User: The target is the helix-turn-helix domain of an XRE-family DNA-binding transcriptional regulator from Bacillaceae, and the binder is an antibody Fv.

Target: MNGTTVKAVRLYLGMTQREFADETGIGVSWLSQIENGRVEPSDRIRMAIAKIFEIDGEFIEVLERSKMLI

Starting design: VH: EVQLLESGGGLVQPGGSLRLSCAVSGISLSNFIMNWVRQAPGKGLEWIGIILTDGTAHYATWAKGRFTISRDNSKNTVYLQMNSLRAEDTAVYYCARLNPGSSSSEYSYLWGQGTLVTVSS VL: DIQMTQSPSSVSASVGDRVTITCQSSPSSSLLEVSWYQQKPGKAPKLLIYEDTTLHSGVPSRFSGSGSGTDFTLTISSLQPEDFATYYCGGFDYSTNIFTFGGGTKVEIK

Modelled complex:
Amino acid sequence: MNGTTVKAVRLYLGMTQREFADETGIGVSWLSQIENGRVEPSDRIRMAIAKIFEIDGEFIEVLERSKMLI
Amino acid sequence: EVQLLESGGGLVQPGGSLRLSCAVSGISLSNFIMNWVRQAPGKGLEWIGIILTDGTAHYATWAKGRFTISRDNSKNTVYLQMNSLRAEDTAVYYCARLNPGSSSSEYSYLWGQGTLVTVSS
Amino acid sequence: DIQMTQSPSSVSASVGDRVTITCQSSPSSSLLEVSWYQQKPGKAPKLLIYEDTTLHSGVPSRFSGSGSGTDFTLTISSLQPEDFATYYCGGFDYSTNIFTFGGGTKVEIK
């Protein structure tokens, strides 16, 4: 899971960075650094996201369609 | 290669102020977070704070209010402003890239040489 | 700020000994990540272990990190002459972006 995928998960859930930070416990400024590609999510960050969101086929399809709009 | 170089240390009287500089060479600072750490003579390491790429800074509770971290990406430099200095602030001050939380790039762990600040009347 | 209570403050040991150093975090945090550092006099600290258990590049395999939750351990399986140094744990809390060093452990020749 990279910063682009972290942002995609948050947007798929319809959350602001603050809301996602609150749900995952990740500091909002660190979340912003992850989404902008300035730092990579560590194992602890990936685990914190996995506790609140299960990546499935529906998400993957939505994500792939969103890439075609660019 | 990539180097961090602190400067601005010296002798200062109690109650005084001092601004330290961390000059970054070999890479553009705009993509990197930076930490300040100090070590009093014969004592342990003490983390001061971190500055993120957008200029947001976070501080150890003891440092808040007296110490301010800033960055000037056009000068490739990070600063530590220290105010209301006391004898216990006497230390070698380092800028550093610490692990964890950094990317896995080859520059994810790196220290400067340090600059000595002596607070004495 | 999360406190990192490191023990012992010093240990006297012989070459070949197993040395164990502990750090305890308070309060607990599921978003705390621990690293371990070695420092020799007059030099900047070297990174030994990051992400709790991962050995930094070039660090000998006699060093290992373990633990989770609030209790973290650095082990030197067979102490070598170059291992006499001061060791620090450091904890980064991803929820606050605060880093804290432990108080250090000086490893000395017996």

How does the antibody sit on it?

Reply: All structures and effects here are computed, and none is measured. H: and L: mark the heavy and light chains, each numbered sequentially; target residues have no prefix.

Both chains gather around W30, a helix residue that meets H:I33, H:L52, L:F92, L:Y94 and L:N97. On one side, H:T53 hydrogen-bonds to Q33 and H:N31 to R38. On the other, L:Y94 makes a backbone hydrogen bond with G27 and lies against S42, R44 and I45. L:Y94 and L:E33 hydrogen-bond to S42, L:D52 forms a salt bridge with R44, and L:E51 sits near the similarly charged D43.

User: What does L:T54K do?

Reply: This variant is a far better predicted binder. The threonine in CDR-L2 has no lasting contact with the target, whereas lysine reaches D43 and forms a salt bridge, though it also approaches the positive R46. Elsewhere, H:N99 meets W30, H:G101 bonds to the E40 backbone, and L:E51 to the D43 backbone. A positive partner for D43 plausibly helps settle the whole interface. The mutation enters the parent sequence, the best design so far, against which each new variant is judged.

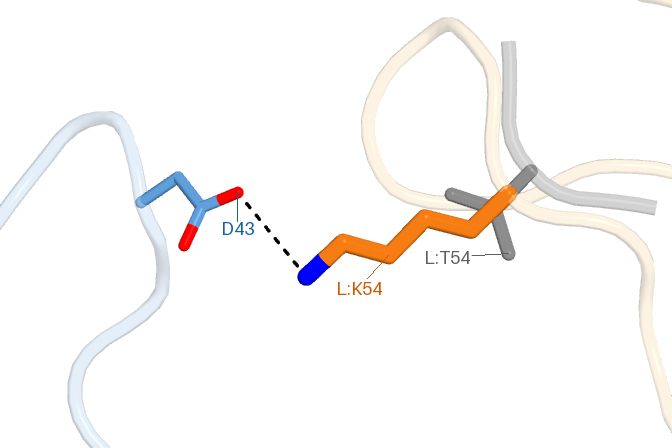
L:T54K beside D43, with the old side chain in gray, the new one in orange and target residues in blue. Throughout, dashed lines are the polar contacts of just the one model drawn; only those that persist from model to model count as bonds in the text.

User: And L:E33D, in CDR-L1?

Reply: It ranks better and is carried forward. Aspartate keeps the glutamate's hydrogen bond to S42 and adds a salt bridge with R44. The charge is unchanged, so the shorter side chain probably places it more suitably.

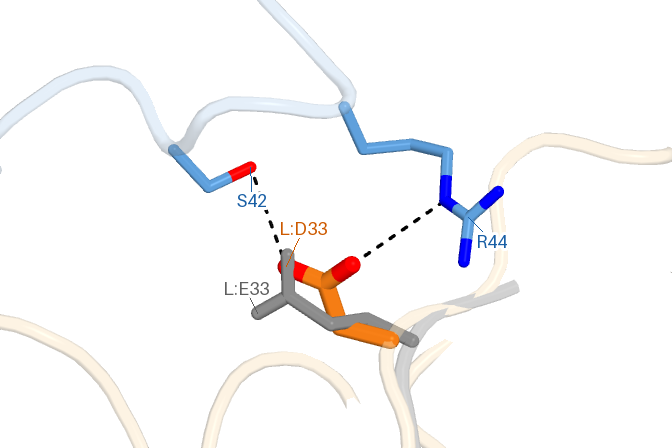
L:E33D with S42 and R44.

User: What about H:I50M + H:D54Y?

Reply: The pair is predicted to bind much worse and is dropped. In CDR-H2, methionine rests against W30, which isoleucine only grazes, and tyrosine hydrogen-bonds to R38, whereas aspartate just brushes Q33. L:L31 loses touch with I26, but the contacts do not really explain so large a decline, and neither mutation can be singled out.

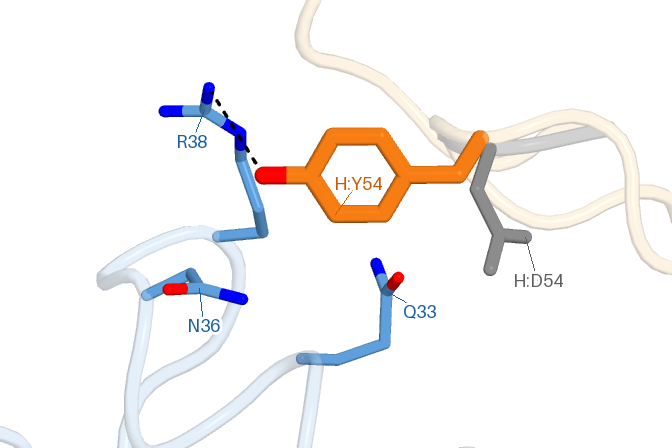
H:D54Y with Q33, N36 and R38.

User: How does H:E106G fare?

Reply: It ranks about the same, so the parent sequence stands. Neither residue at this CDR-H3 position engages the target consistently. L:Y94 loses some packing against S42, at no evident cost.

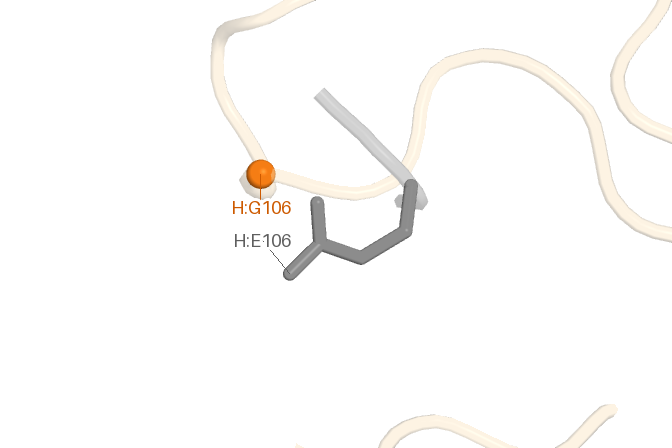
H:E106G, with the old binder laid onto the new pose and no target residue near enough to draw.

User: What happens with H:G101I + L:L32E?

Reply: The variant is expected to be a much weaker binder and is set aside. The glycine's backbone hydrogen bond with E40 disappears, and isoleucine only skims V39 and E40. Glycine may allow a loop shape that a branched residue resists. L:E32 keeps the leucine's backbone bond to R44, but it could still share the blame.

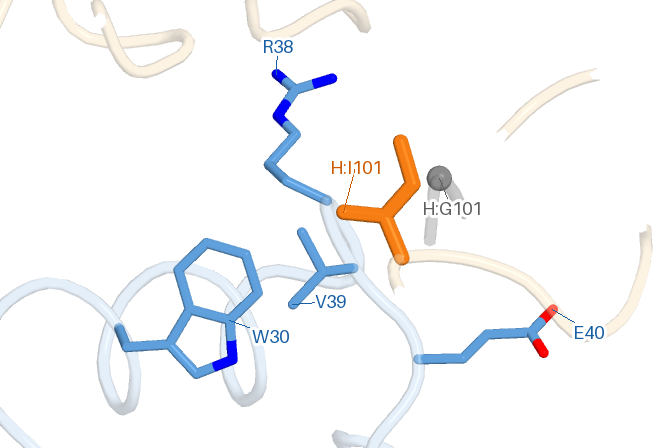
H:G101I with W30, R38, V39 and E40.

User: What does H:T53D give?

Reply: A poorer predicted binder, which is not kept. Aspartate retains the hydrogen bond to Q33 and the contact with R38, and even adds a salt bridge to that arginine, but it loses the threonine's packing against Q33. The new ion pair may not repay the cost of stripping water from a carboxylate.

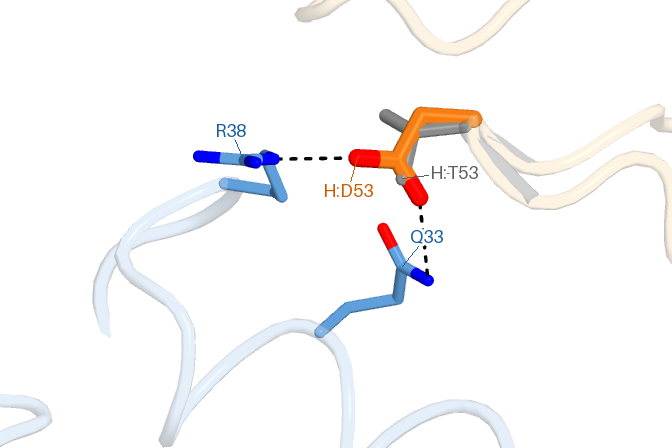
H:T53D with Q33 and R38.

User: And H:N31D, in CDR-H1?

Reply: Predicted binding is essentially unchanged, and the asparagine stays. In the current parent sequence it touches R38 only lightly, while aspartate forms a salt bridge there. Again, pairing an acid with R38 brings no net gain.

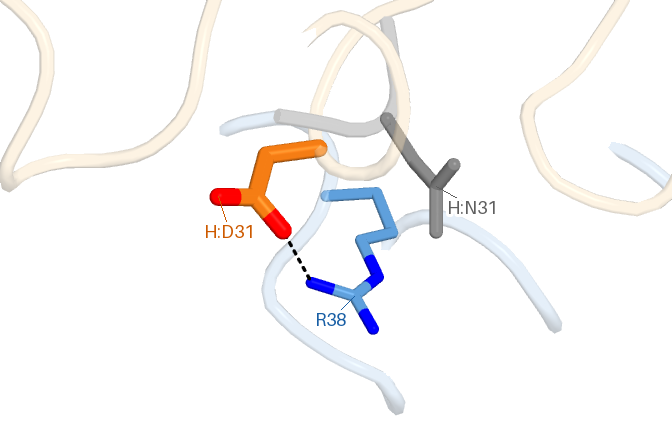
H:N31D with R38.

User: How about H:P100R?

Reply: It ranks level with the parent sequence and is not adopted. Proline has only glancing contact with V39 and E40. Arginine lies along E40 and bonds to it backbone to backbone, but brings its charge near R46, and L:E51 loses its bond to the D43 backbone. These effects may cancel.

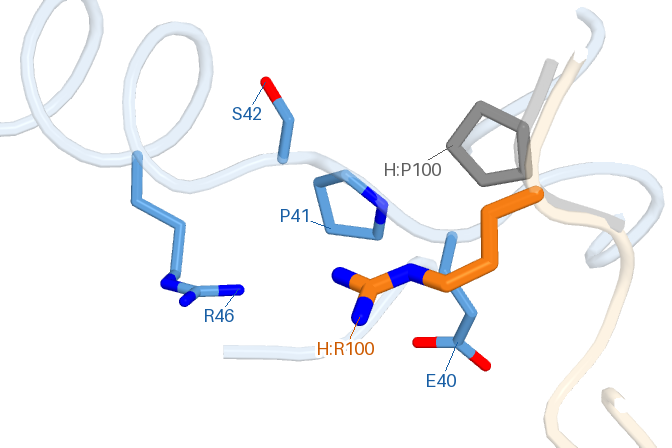
H:P100R with E40, P41, S42 and R46.

User: What comes of H:D54S + L:E51L?

Reply: This variant ranks far worse and is discarded. Its position on the target is too uncertain for new contacts to be read. In the parent sequence, H:D54 hardly reaches Q33, while L:E51 lies against S42 and hydrogen-bonds to the D43 backbone. Leucine's side chain cannot form that bond, which may matter more than relieving the repulsion with D43, but the two mutations are not separated.

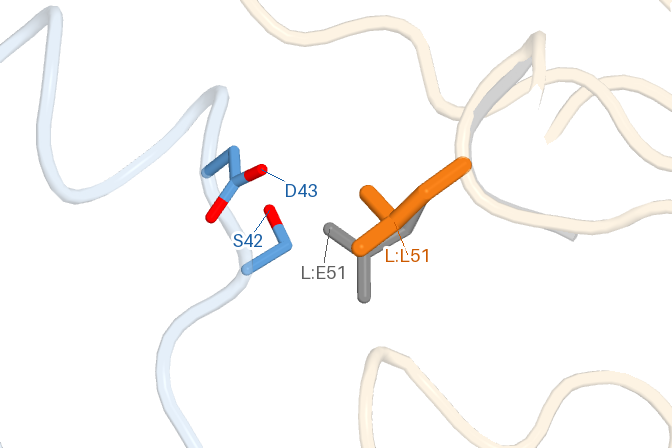
L:E51L with S42 and D43, the variant laid onto the earlier design's pose.

User: What about H:S105G?

Reply: It is predicted to bind about equally well, and the serine remains. As at neighboring H:106, neither the old nor the new residue makes a stable contact with the target.

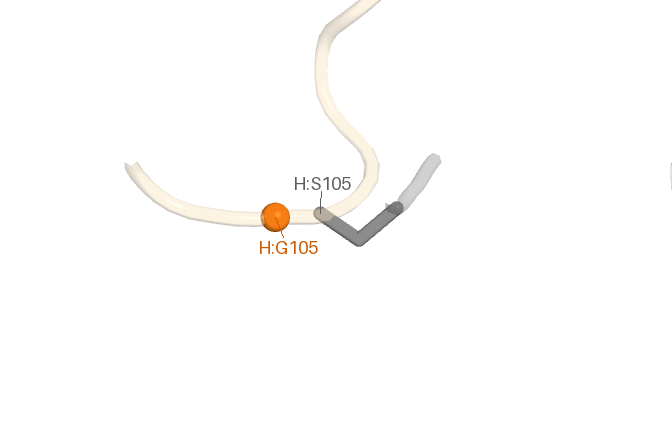
H:S105G, with no target residue near enough to draw.

User: And L:F92N + L:S95Q, in CDR-L3?

Reply: Together they make a far poorer predicted binder and are not retained. Phenylalanine sits against W30, which the small, polar asparagine scarcely reaches. Glutamine, like serine, only brushes the loop around G25 and G27. L:Y94 also loses its hydrogen bond to S42. Lost aromatic packing is a plausible cause, though this pair cannot establish it.

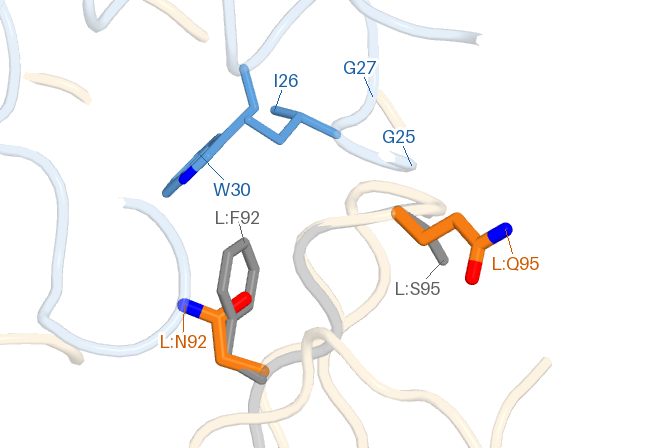
L:S95Q + L:F92N with G25, I26, G27 and W30.

User: How does L:F92Y + L:Y94I do?

Reply: It is predicted to bind far worse, so both original residues stay. No reliable binding arrangement emerges. Isoleucine lacks the ring and hydroxyl with which L:Y94 spans W30, S42 and I45, while tyrosine at L:92 adds a polar group near W30. Either change could be responsible.

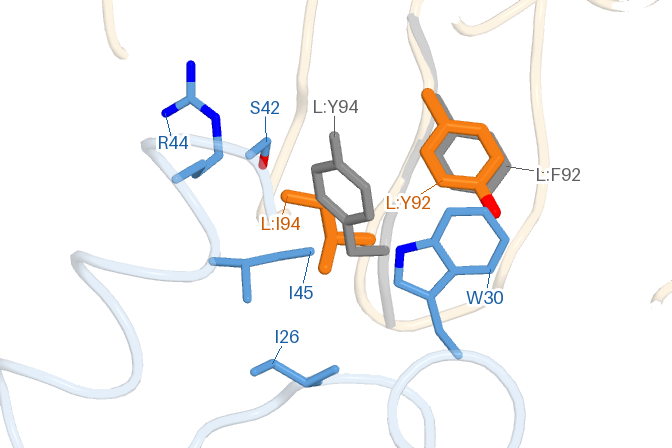
L:Y94I + L:F92Y with I26, W30, S42, R44 and I45.

User: What does L:F92L do by itself?

Reply: It is expected to be a much weaker binder and is dropped. Leucine still contacts W30, but the packing shifts: H:I50 gains contact with the tryptophan and H:L52 loses it. This single mutation suggests that hydrophobicity is not enough at L:92, and that the flat phenyl ring helps shape the site around W30.

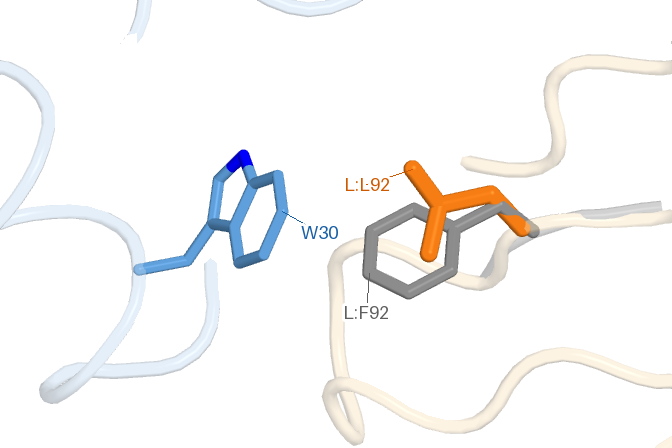
L:F92L with W30.

User: What about H:P100R + L:N97E?

Reply: This variant is a better predicted binder, and both mutations join the parent sequence. H:R100 again gains the E40 contacts and approaches R46, while L:E51 loses its bond to D43. At L:97, asparagine already hydrogen-bonds to S29 and touches W30. Glutamate keeps these contacts, packs against G27 and S29, and bonds to the W30 backbone. An acid suits the start of a helix, where backbone NH groups are exposed. Since H:P100R alone is neutral, L:N97E probably supplies the gain.

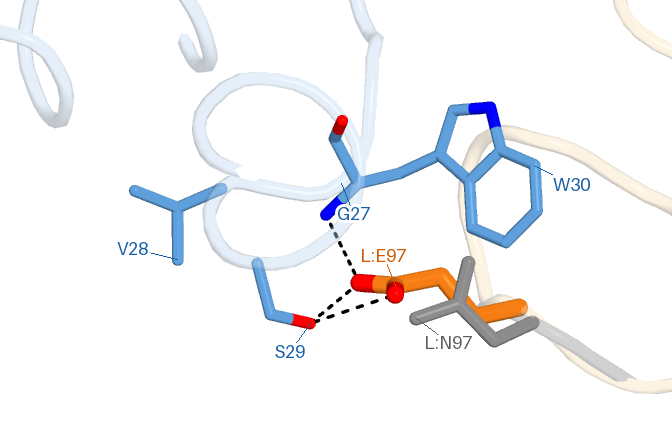
L:N97E with G27, V28, S29 and W30.

User: And H:T53K?

Reply: It ranks much worse, and threonine stays. Lysine gives up both the hydrogen bond and the packing with Q33, and sets a positive charge against R38. H:H58 and L:E97 also lose their bonds to S29. Taken with H:T53D, this suggests that the position suits a small, neutral, polar residue better than either charge.

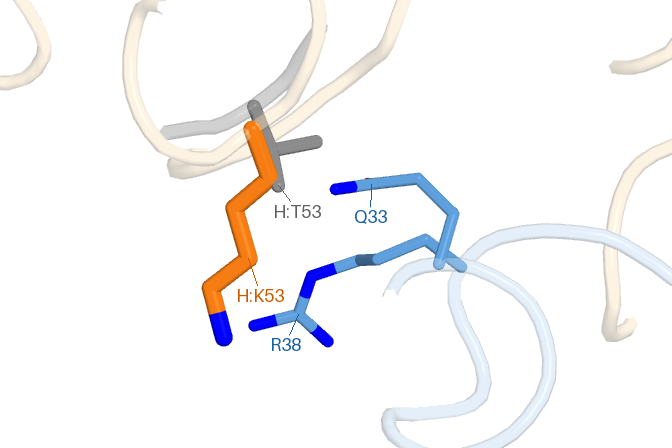
H:T53K with Q33 and R38.

User: What is the effect of L:E97S?

Reply: The variant ranks about the same, and glutamate is kept. Serine loses the hydrogen bonds and only grazes S29 and W30, and H:T53 packs less against Q33. The contacts do not explain why this costs so little. The glutamate's bonds seem dispensable, so the earlier gain may owe something to removing asparagine.

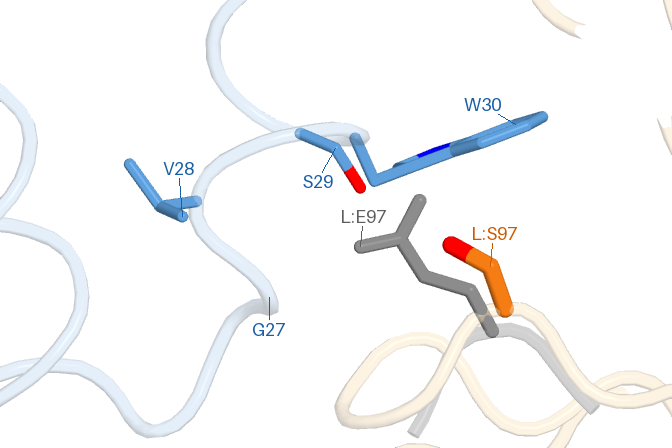
L:E97S with G27, V28, S29 and W30.

User: And the reversion H:R100P?

Reply: It is expected to bind about as well, so the parent sequence keeps its arginine. Proline gives up the E40 contacts but also removes the charge near R46. L:E51 regains its bond to the D43 backbone, while H:N31 loses one to R38. This supports the view that the earlier pair's improvement comes from L:97.

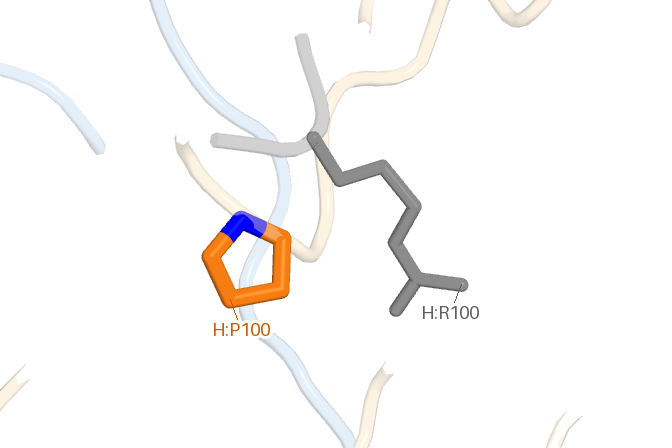
H:R100P, with the old binder laid onto the new pose and no target residue near enough to draw.

User: Which design is best overall?

Reply: The one carrying L:T54K + L:E33D + H:P100R + L:N97E. It is a far better predicted binder than the starting design, and its interface is modelled with confidence.

Final design: VH: EVQLLESGGGLVQPGGSLRLSCAVSGISLSNFIMNWVRQAPGKGLEWIGIILTDGTAHYATWAKGRFTISRDNSKNTVYLQMNSLRAEDTAVYYCARLNRGSSSSEYSYLWGQGTLVTVSS VL: DIQMTQSPSSVSASVGDRVTITCQSSPSSSLLDVSWYQQKPGKAPKLLIYEDTKLHSGVPSRFSGSGSGTDFTLTISSLQPEDFATYYCGGFDYSTEIFTFGGGTKVEIK

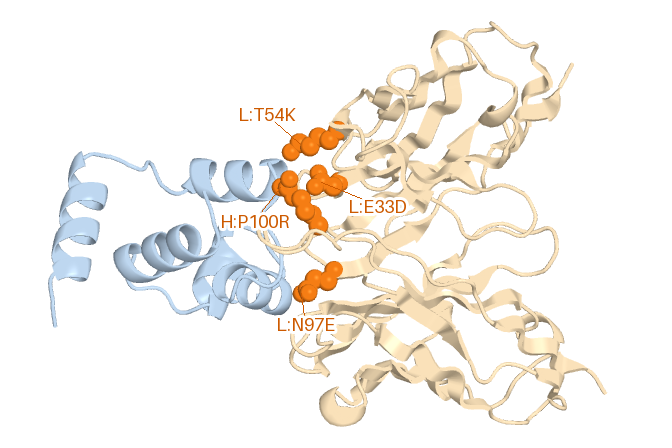
The whole final complex, with the target in pale blue, the binder in pale orange and side chains that differ from the start as orange spheres.

User: What does this target want from a binder?

Reply: The predictions favor a close-fitting, largely hydrophobic site around W30, formed by H:I33, H:L52, L:F92 and L:Y94. Phenylalanine is preferred at L:92, where even leucine ranks far worse. L:Y94 links W30 to G27, S42 and I45, though its importance is not tested alone.

They also favor complementary charges at D43 and R44: lysine at L:54 for D43, and a short acid at L:33 that joins L:D52 at R44 while bonding to S42. Facing Q33 and R38, a neutral threonine is preferred at H:53. Glutamate and serine rank alike at L:97, and H:100, H:105 and H:106 tolerate the substitutions tried.

The predictions argue against either charge at H:53 and against losing the ring at L:92. Replacing H:G101 or L:E51 also looks risky, although that evidence comes only from paired mutations. Extra contacts alone are a poor guide: new salt bridges to D43 and R44 accompany better predicted binding, while those to R38 do not.